# An antibody Fv against Rhodospirillum rubrum CheY

Our target is the response regulator receiver domain protein CheY from Rhodospirillum rubrum.

Target sequence: MFPSIPRPPSKPPAVLVVEDDPIIGLDLCETFTDLGYVSIHNATSASQALSILETQPIALAVLDYVLERGATSLPVADTLLVRSIPYLFITGVSDYDGFGKGIPFRHATAPRIEKPFVPTTLKATLLLLLRGRPHLLPAAGTTLE

Starting Fv, with VH and VL each numbered sequentially: VH: EVKLVESEGGLVQPGSSMKFSCTASGFTFSSYAMAWVRQVPGKGLEWVANILPDPSNTDYLDSLKSRFIISRDNAKNILYLQMSSLKSEDTATYYCARVTPLGGMDYWGQGTTLTVSS VL: DIVMTQSQKFMSTSVGDRVSVTCKASQNVENDLAWYQQKPGQSPKALIYSASTRYSGVPDRFTGSGSGTDFTLTINNVQSEDLAYFCQQYYRPPLTFGGGTKLEIK

Predicted complex (target, then binder):
């Protein structure tokens, strides 16, 4: 059995974080940095997130579902679904109590992490989400365990 | 070819339990959500339950959730429906269905009939 | 619960006709609407998803339209085997079905 030859490095996968709370947004971006991602974009509104999706080659996304002033990240999730970009939701307790109460069924297979959460939960969820998509793992030598 | 085959149906008395299985082939079973739908003779279709690729994520028609359990074995490509405390109104043809990523049910089994009668 | 209403239970038609089967949702379901065909003694067969998109292998004589709460399945060139049609919303559980519309072919 010959060892696998590493394929040439692709562009680092870019991450979109949609979170309107600046403290939680910073924590999420730092968590992705600690996991080895180098291209991380934070959006604080659905419209900002959609603008980033139109201008940046986003490879995966983390979405807080309920945003400021009664808005949701649903339009962002719909765009990600249509483009086959993997994504997950981070939800508050009230959002979590309703599969089908806030998030439509078409997004049911996207993982949901209830706030508050520890980074190991996000890491484990990402490994499950990106199963079969190794090119979306961070560049060289990441330990997404 | 996508294929869904439900286990044999039966005649049972009220209060009994019954378990249906649905054997899947021709697709990556573990990547799809699955559903049970039933049809009472002369009436319409009724969604019973669904289960996501992650087997811990289940949802049920509210009136059935205390008596029905949906489960799956992703290694064996089998979907299950465990039914307990059966009532005459549970008499129906039960269909196994594959749920697409958008949520529609693109493939259905041939159906299996449960009759609950004294 | 989102109630799906097919107000016409039966429709008389002839081979070659064009018929429209309607479906109304009690709440906005966006485009998360499917149409199924069922023949006697058989399981449902998927025709349309996302309100207007045909599944692979479905003849183009079946056309889905509408969004939100009002949906239509148009069947062109009705065939003798065209029998019963059901709509279903999959926007939110419970994933409810319409009561069905049966074509009576003359």
């Amino acid at each position: 059995m010959f060892p696998s030859i590493p394929r040439p490095p692709s562009k680092p996968p870019a991450v979109l974080v949609v979170e309107d709370d600046p403290i939680i947004g910073l924590d999420l971006c730092e968590t992705f940095t600690d996991l080895g991602y180098v291209s991380i974009h934070n959006a604080t509104s659905a419209s900002q997130a959609l603008s980033i999706l139109e201008t940046q080659p986003i490879a995966l996304a983390v979405l807080d579902y309920v945003l400021e002033r009664g808005a949701t990240s649903l339009p962002v999730a719909d765009t990600l679904l249509v483009r086959s970009i993997p994504y997950l939701f981070i939800t508050g307790v009230s959002d979590y109590d309703g599969f089908g109460k806030g998030i439509p069924f078409r997004h049911a297979t996207a993982p949901r992490i209830e706030k508050p959460f520890v980074p190991t939960t996000l890491k484990a969820t990402l490994l499950l989400l990106l199963r079969g998509r190794p090119h979306l793992l961070p560049a060289a030598g990441t330990t997404l365990e | 070819e996508v294929k869904l085959v439900e286990s044999e149906g039966g005649l049972v008395q009220p209060g009994s339990s019954m378990k249906f299985s649905c054997t899947a082939s021709g697709f990556t079973f573990s990547s799809y959500a699955m559903a049970w739908v039933r049809q009472v003779p002369g009436k319409g279709l009724e969604w019973v339950a669904n289960i996501l690729p992650d087997p811990s994520n289940t949802d049920y028609l509210d009136s059935l959730k205390s008596r029905f359990i949906i489960s799956r074995d992703n290694a064996k490509n089998i979907l299950y429906l465990q039914m307990s405390s059966l009532k005459s109104e549970d008499t129906a043809t039960y269909y196994c269905a594959r749920v697409t990523p958008l949520g529609g049910m693109d493939y259905w089994g041939q159906g299996t009939t449960l009759t609950v009668s004294s | 619960d989102i109630v799906m209403t097919q107000s016409q239970k039966f429709m008389s038609t002839s081979v070659g006709d064009r018929v429209s089967v309607t479906c109304k949702a009690s709440q906005n379901v966006e485009n998360d609407l499917a149409w199924y065909q069922q023949k006697p003694g058989q399981s449902p067969k998927a025709l349309i998803y996302s309100a207007s998109t045909r599944y692979s292998g479905v003849p183009d004589r079946f056309t889905g339209s509408g969004s939100g709460t009002d949906f239509t399945l148009t069947i062109n060139n009705v065939q003798s085997e065209d029998l019963a049609y059901f709509c279903q919303q999959y926007y939110r559980p419970p994933l409810t079905f319409g009561g069905g519309t049966k074509l009576e072919i003359k």

All the structures and binding effects we discuss come from computation, not measurement.

## The CDR loops around target F105 and R106

We begin with VH D59I/G103W and VL P93M: a far worse binder, by prediction. In the starting design, VL P93 rests against target F105, VH G103 grazes the same ring, and VH D59 has no lasting contact. The variant cannot be placed reliably on the target. A tryptophan in place of glycine may crowd F105, but we cannot separate the three substitutions. The starting design remains our baseline.

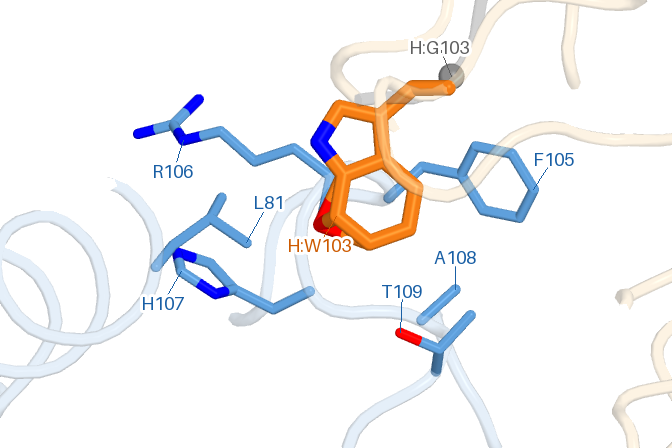
VH G103W near target F105, R106 and H107, with the old side chain in gray, the new one in orange and target residues in blue. Dashes in these pictures mark polar contacts in a single prediction; the text follows the consensus of the predictions, so the two can differ.

Now take the binder carrying VL D32N, which is predicted to underperform the baseline by a wide margin. In CDR-L1, D32 forms a salt bridge with target R106; with asparagine, no dependable pose emerges. Asparagine is about the same size as aspartate but neutral, so the negative charge is probably what matters. We keep the aspartate.

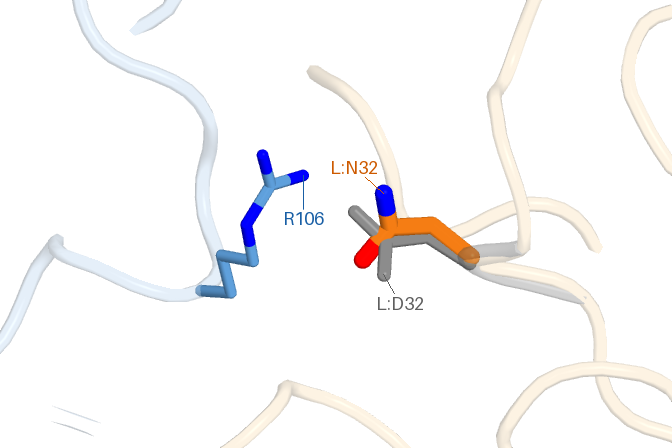
VL D32N beside target R106, with the variant laid onto the baseline's pose.

If we introduce VH N50F and VL E30W/R92Y, we see much looser predicted binding. In the baseline, VH N50 lies against target F105, and VL E30 pairs with target R106, though it also sits near the like-charged target D78. VL R92 hydrogen-bonds to the target backbone from G100 to G102. With aromatics at all three positions, the pose is uncertain. Lost polar contacts or added bulk could be responsible, and we keep none of these substitutions.

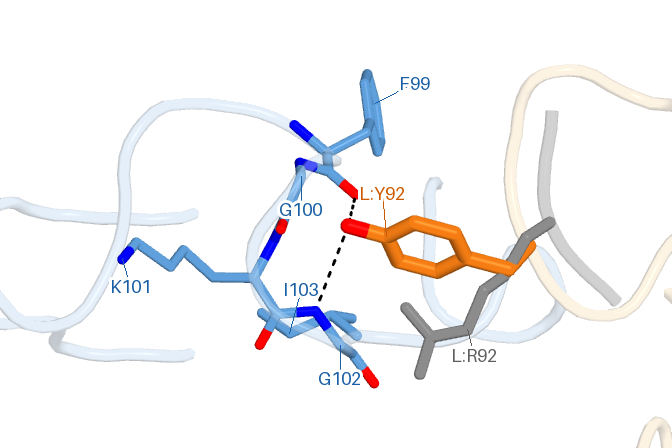
VL R92Y alongside the target loop from F99 to I103.

## CDR-H3, CDR-L3 and their neighbours

Next, VH P101L with VL Y91I: a better predicted binder. The CDR-H3 proline only brushes target R106, whereas leucine reaches target F105, R106 and T109. Its neighbour VH L102 now leans on R106 as well. VL I91 does what the tyrosine did, packing against target P104 and making a backbone-to-backbone hydrogen bond with F105. The new contacts suggest that fuller nonpolar packing by CDR-H3 helps, although neither substitution is tested alone. Both enter the baseline.

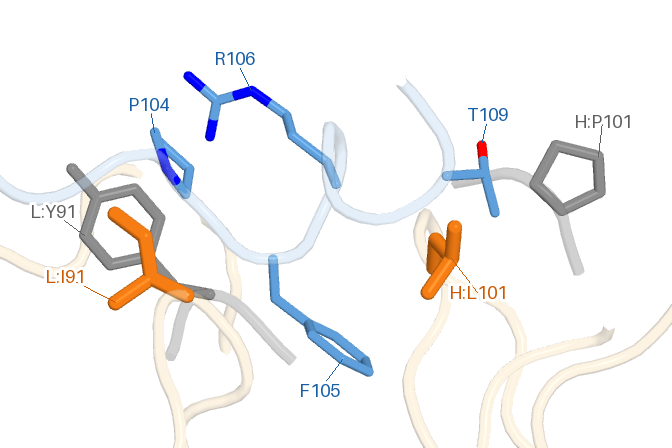
VL Y91I and VH P101L with target P104, F105, R106 and T109.

Consider the binder carrying VL Y90R, which is computed to underperform this new baseline. Tyrosine and arginine alike only skim target F105, so the contacts do not explain the loss. Perhaps a positive charge is poorly accommodated in this part of CDR-L3. The tyrosine stays.

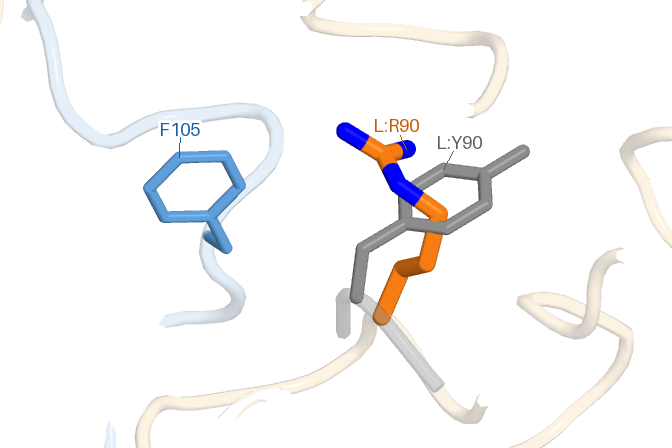
VL Y90R near target F105.

If we introduce VL Y90F/P93L/L95W, the modelled binding loosens. VL position 90 still just touches target F105, and tryptophan at VL 95 packs against that ring as leucine did. But leucine at VL 93 gives up proline's packing on F105 for glancing contact with target F99 and G100, and VH L102 loses its hold on target R106. Larger side chains may disturb the fit around F105. The baseline is unchanged.

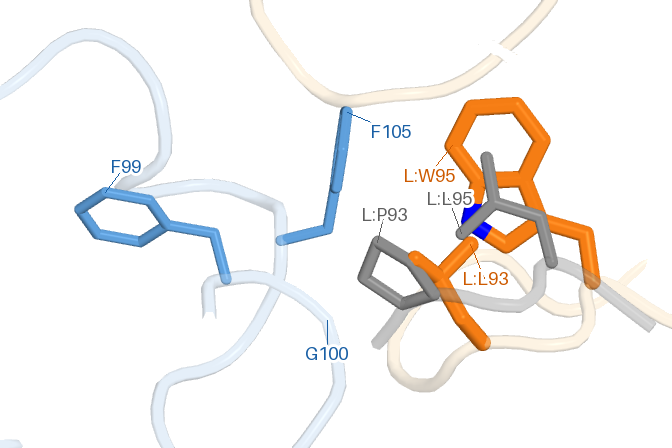
VL P93L/L95W with target F99, G100 and F105.

Then VL R92L on its own: a better binder, the prediction says. In the current baseline, this arginine no longer makes the backbone hydrogen bonds we saw at the start, and merely brushes target G102 through F105. Leucine settles against G102. Glycine leaves its backbone exposed, and a compact nonpolar side chain plausibly covers it better than a flexible, charged one. We carry VL L92 forward.

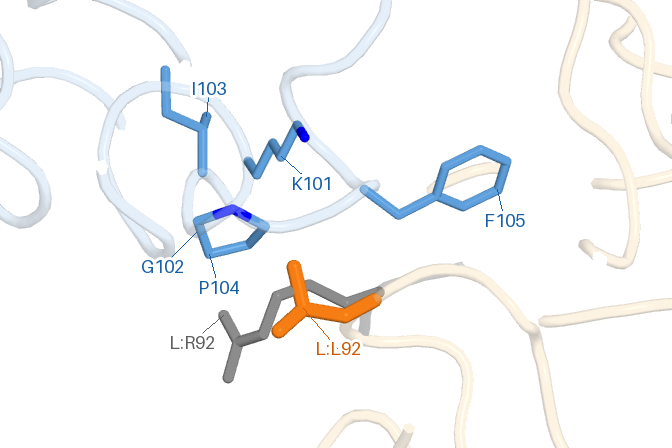
VL R92L beside the target loop from K101 to F105.

Here is the binder carrying VL D32Q/L92V, which falls far short of the baseline in predicted binding. Glutamine trades the salt bridge to target R106 for a faint contact. The shorter valine no longer packs against target G102 and only grazes I103 through F105, while VL I91 loses its packing on target P104. The result echoes the charge loss in VL D32N, though valine may contribute too. We keep neither.

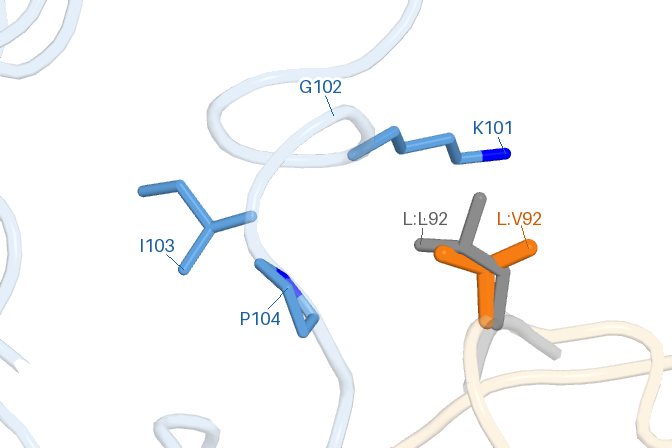
VL L92V with target K101, G102, I103 and P104.

## CDR-H2 and the wider binding site

If we introduce VH L52M, predicted binding holds about steady. In CDR-H2, methionine covers the same target residues as leucine: F105, A108 and T109. Nearby, VH N57 gains a hydrogen bond to the backbone of target A108, without a clear net benefit. Either nonpolar side chain seems to suit this patch, and the baseline keeps leucine.

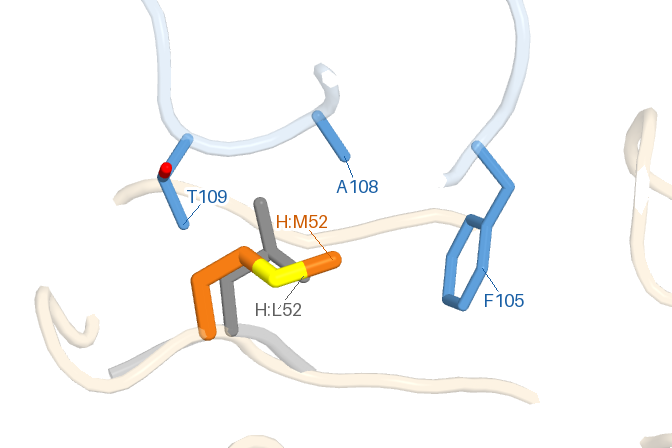
VH L52M with target F105, A108 and T109.

Over in CDR-L2, VL Y55F: essentially no change in computed binding. Neither residue makes a lasting contact with the target, so removing the hydroxyl presumably leaves the interface alone. We stay with tyrosine.

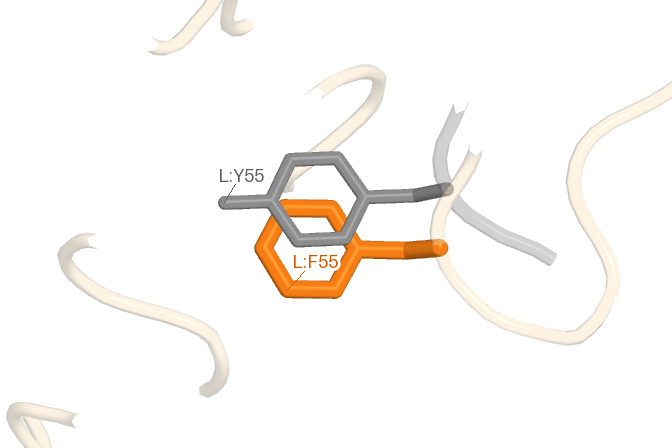
VL Y55F, with no target residue close enough to be drawn.

Take next the binder carrying VH V99Y and VL I91Y, which is expected to underperform the baseline greatly. Tyrosine at VH 99 packs against target F105, as valine did. The restored VL Y91 keeps the contact with target P104 and the backbone hydrogen bond to F105. What disappears is the packing of VH L102 on target R106. A large ring at VH 99 may displace CDR-H3, but the substitutions are not separated, and the contacts only partly explain so large a drop. Both are set aside.

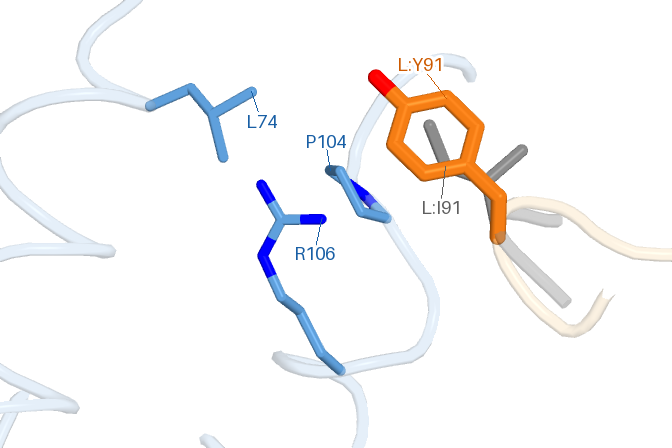
VL I91Y with target L74, P104 and R106.

If we introduce VH N50D/L52M/T100N, we see tighter predicted binding. VH D50 lies against target F105 as asparagine did, VH M52 keeps leucine's contacts, and VH position 100 has no stable target contact before or after. The hydrogen bond from VH N57 to target A108 returns. Yet L52M alone gave us that bond with no clear gain, so the benefit presumably involves N50D, T100N or the combination; the contacts do not tell us how. All three join the baseline.

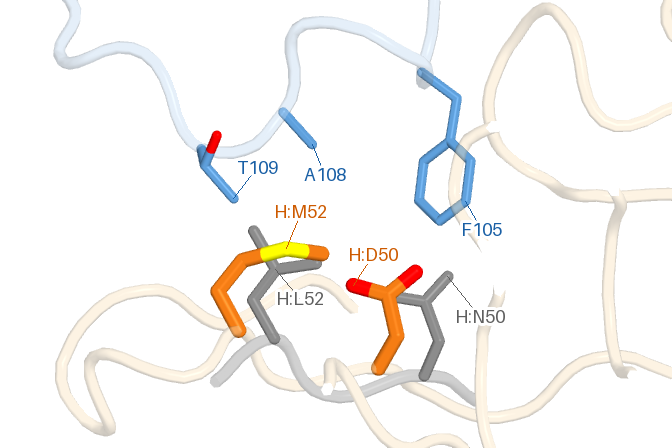
VH N50D/L52M with target F105, A108 and T109.

## Both chains along target G102 to R106

Now VL E30Q/L92K/L95Y: a far worse binder in the prediction. In the baseline, VL E30 forms a salt bridge with target R106, VL L92 covers target G102, and VL L95 sits against target F105. The variant has no trustworthy pose, so we can only reason from chemistry. It removes a negative charge beside R106, puts a positive one back at VL 92, and adds bulk next to F105. Any of these could hurt, and none is kept.

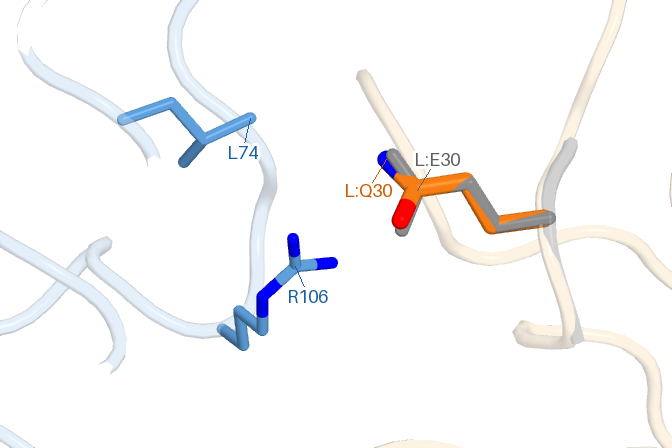
VL E30Q near target L74 and R106, with the variant laid onto the baseline's pose.

Consider the binder carrying VH L102Q and VL Y90R/I91L, which is modelled to underperform the baseline. Polar glutamine at VH 102 loses leucine's packing against target R106. VL L91 preserves the contact with target P104 and the backbone hydrogen bond to F105, while VL R90, like tyrosine, hardly reaches F105. Since Y90R was already unfavorable alone, we cannot assign the loss to the missing leucine contact. The baseline stands.

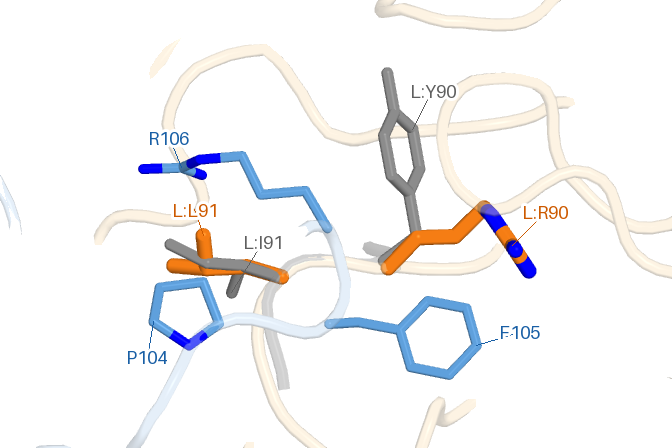
VL Y90R/I91L with target P104, F105 and R106.

## The interface as a whole

The best design overall carries VH N50D/L52M/T100N/P101L and VL Y91I/R92L. It is predicted to bind far better than the start, and its interface is modelled with confidence.

Final sequence: VH: EVKLVESEGGLVQPGSSMKFSCTASGFTFSSYAMAWVRQVPGKGLEWVADIMPDPSNTDYLDSLKSRFIISRDNAKNILYLQMSSLKSEDTATYYCARVNLLGGMDYWGQGTTLTVSS VL: DIVMTQSQKFMSTSVGDRVSVTCKASQNVENDLAWYQQKPGQSPKALIYSASTRYSGVPDRFTGSGSGTDFTLTINNVQSEDLAYFCQQYILPPLTFGGGTKLEIK

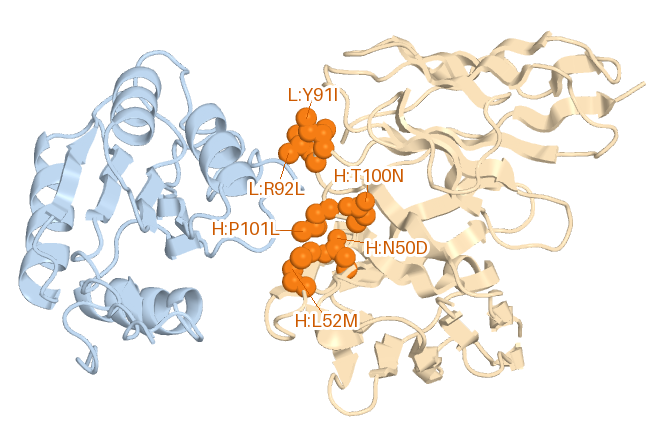
The whole final complex, with the target in pale blue, the binder in pale orange and the side chains that differ from the start as orange spheres.

So what does this target want? The predictions favor a binder that surrounds target F105 and offers negative charge to target R106. Around F105 sit VH D50, M52, V99 and L101, with VL P93 and L95, mostly nonpolar side chains of modest size. R106 meets the carboxylates of VL E30 and D32, with the clearest evidence for D32, and also rests against VH L102.

On one flank, the predictions favor leucine over arginine at VL 92, against target G102. VL 91 supplies nonpolar packing on target P104 and a backbone hydrogen bond to F105. On the other flank, leucine or methionine at VH 52 covers target A108 and T109, and methionine comes with a hydrogen bond from VH N57.

The predictions argue against neutralizing the CDR-L1 acids, placing arginine at VL 90, and crowding F105 with new aromatic rings, though the cautions about VL E30 and the aromatics rest only on variants with several substitutions.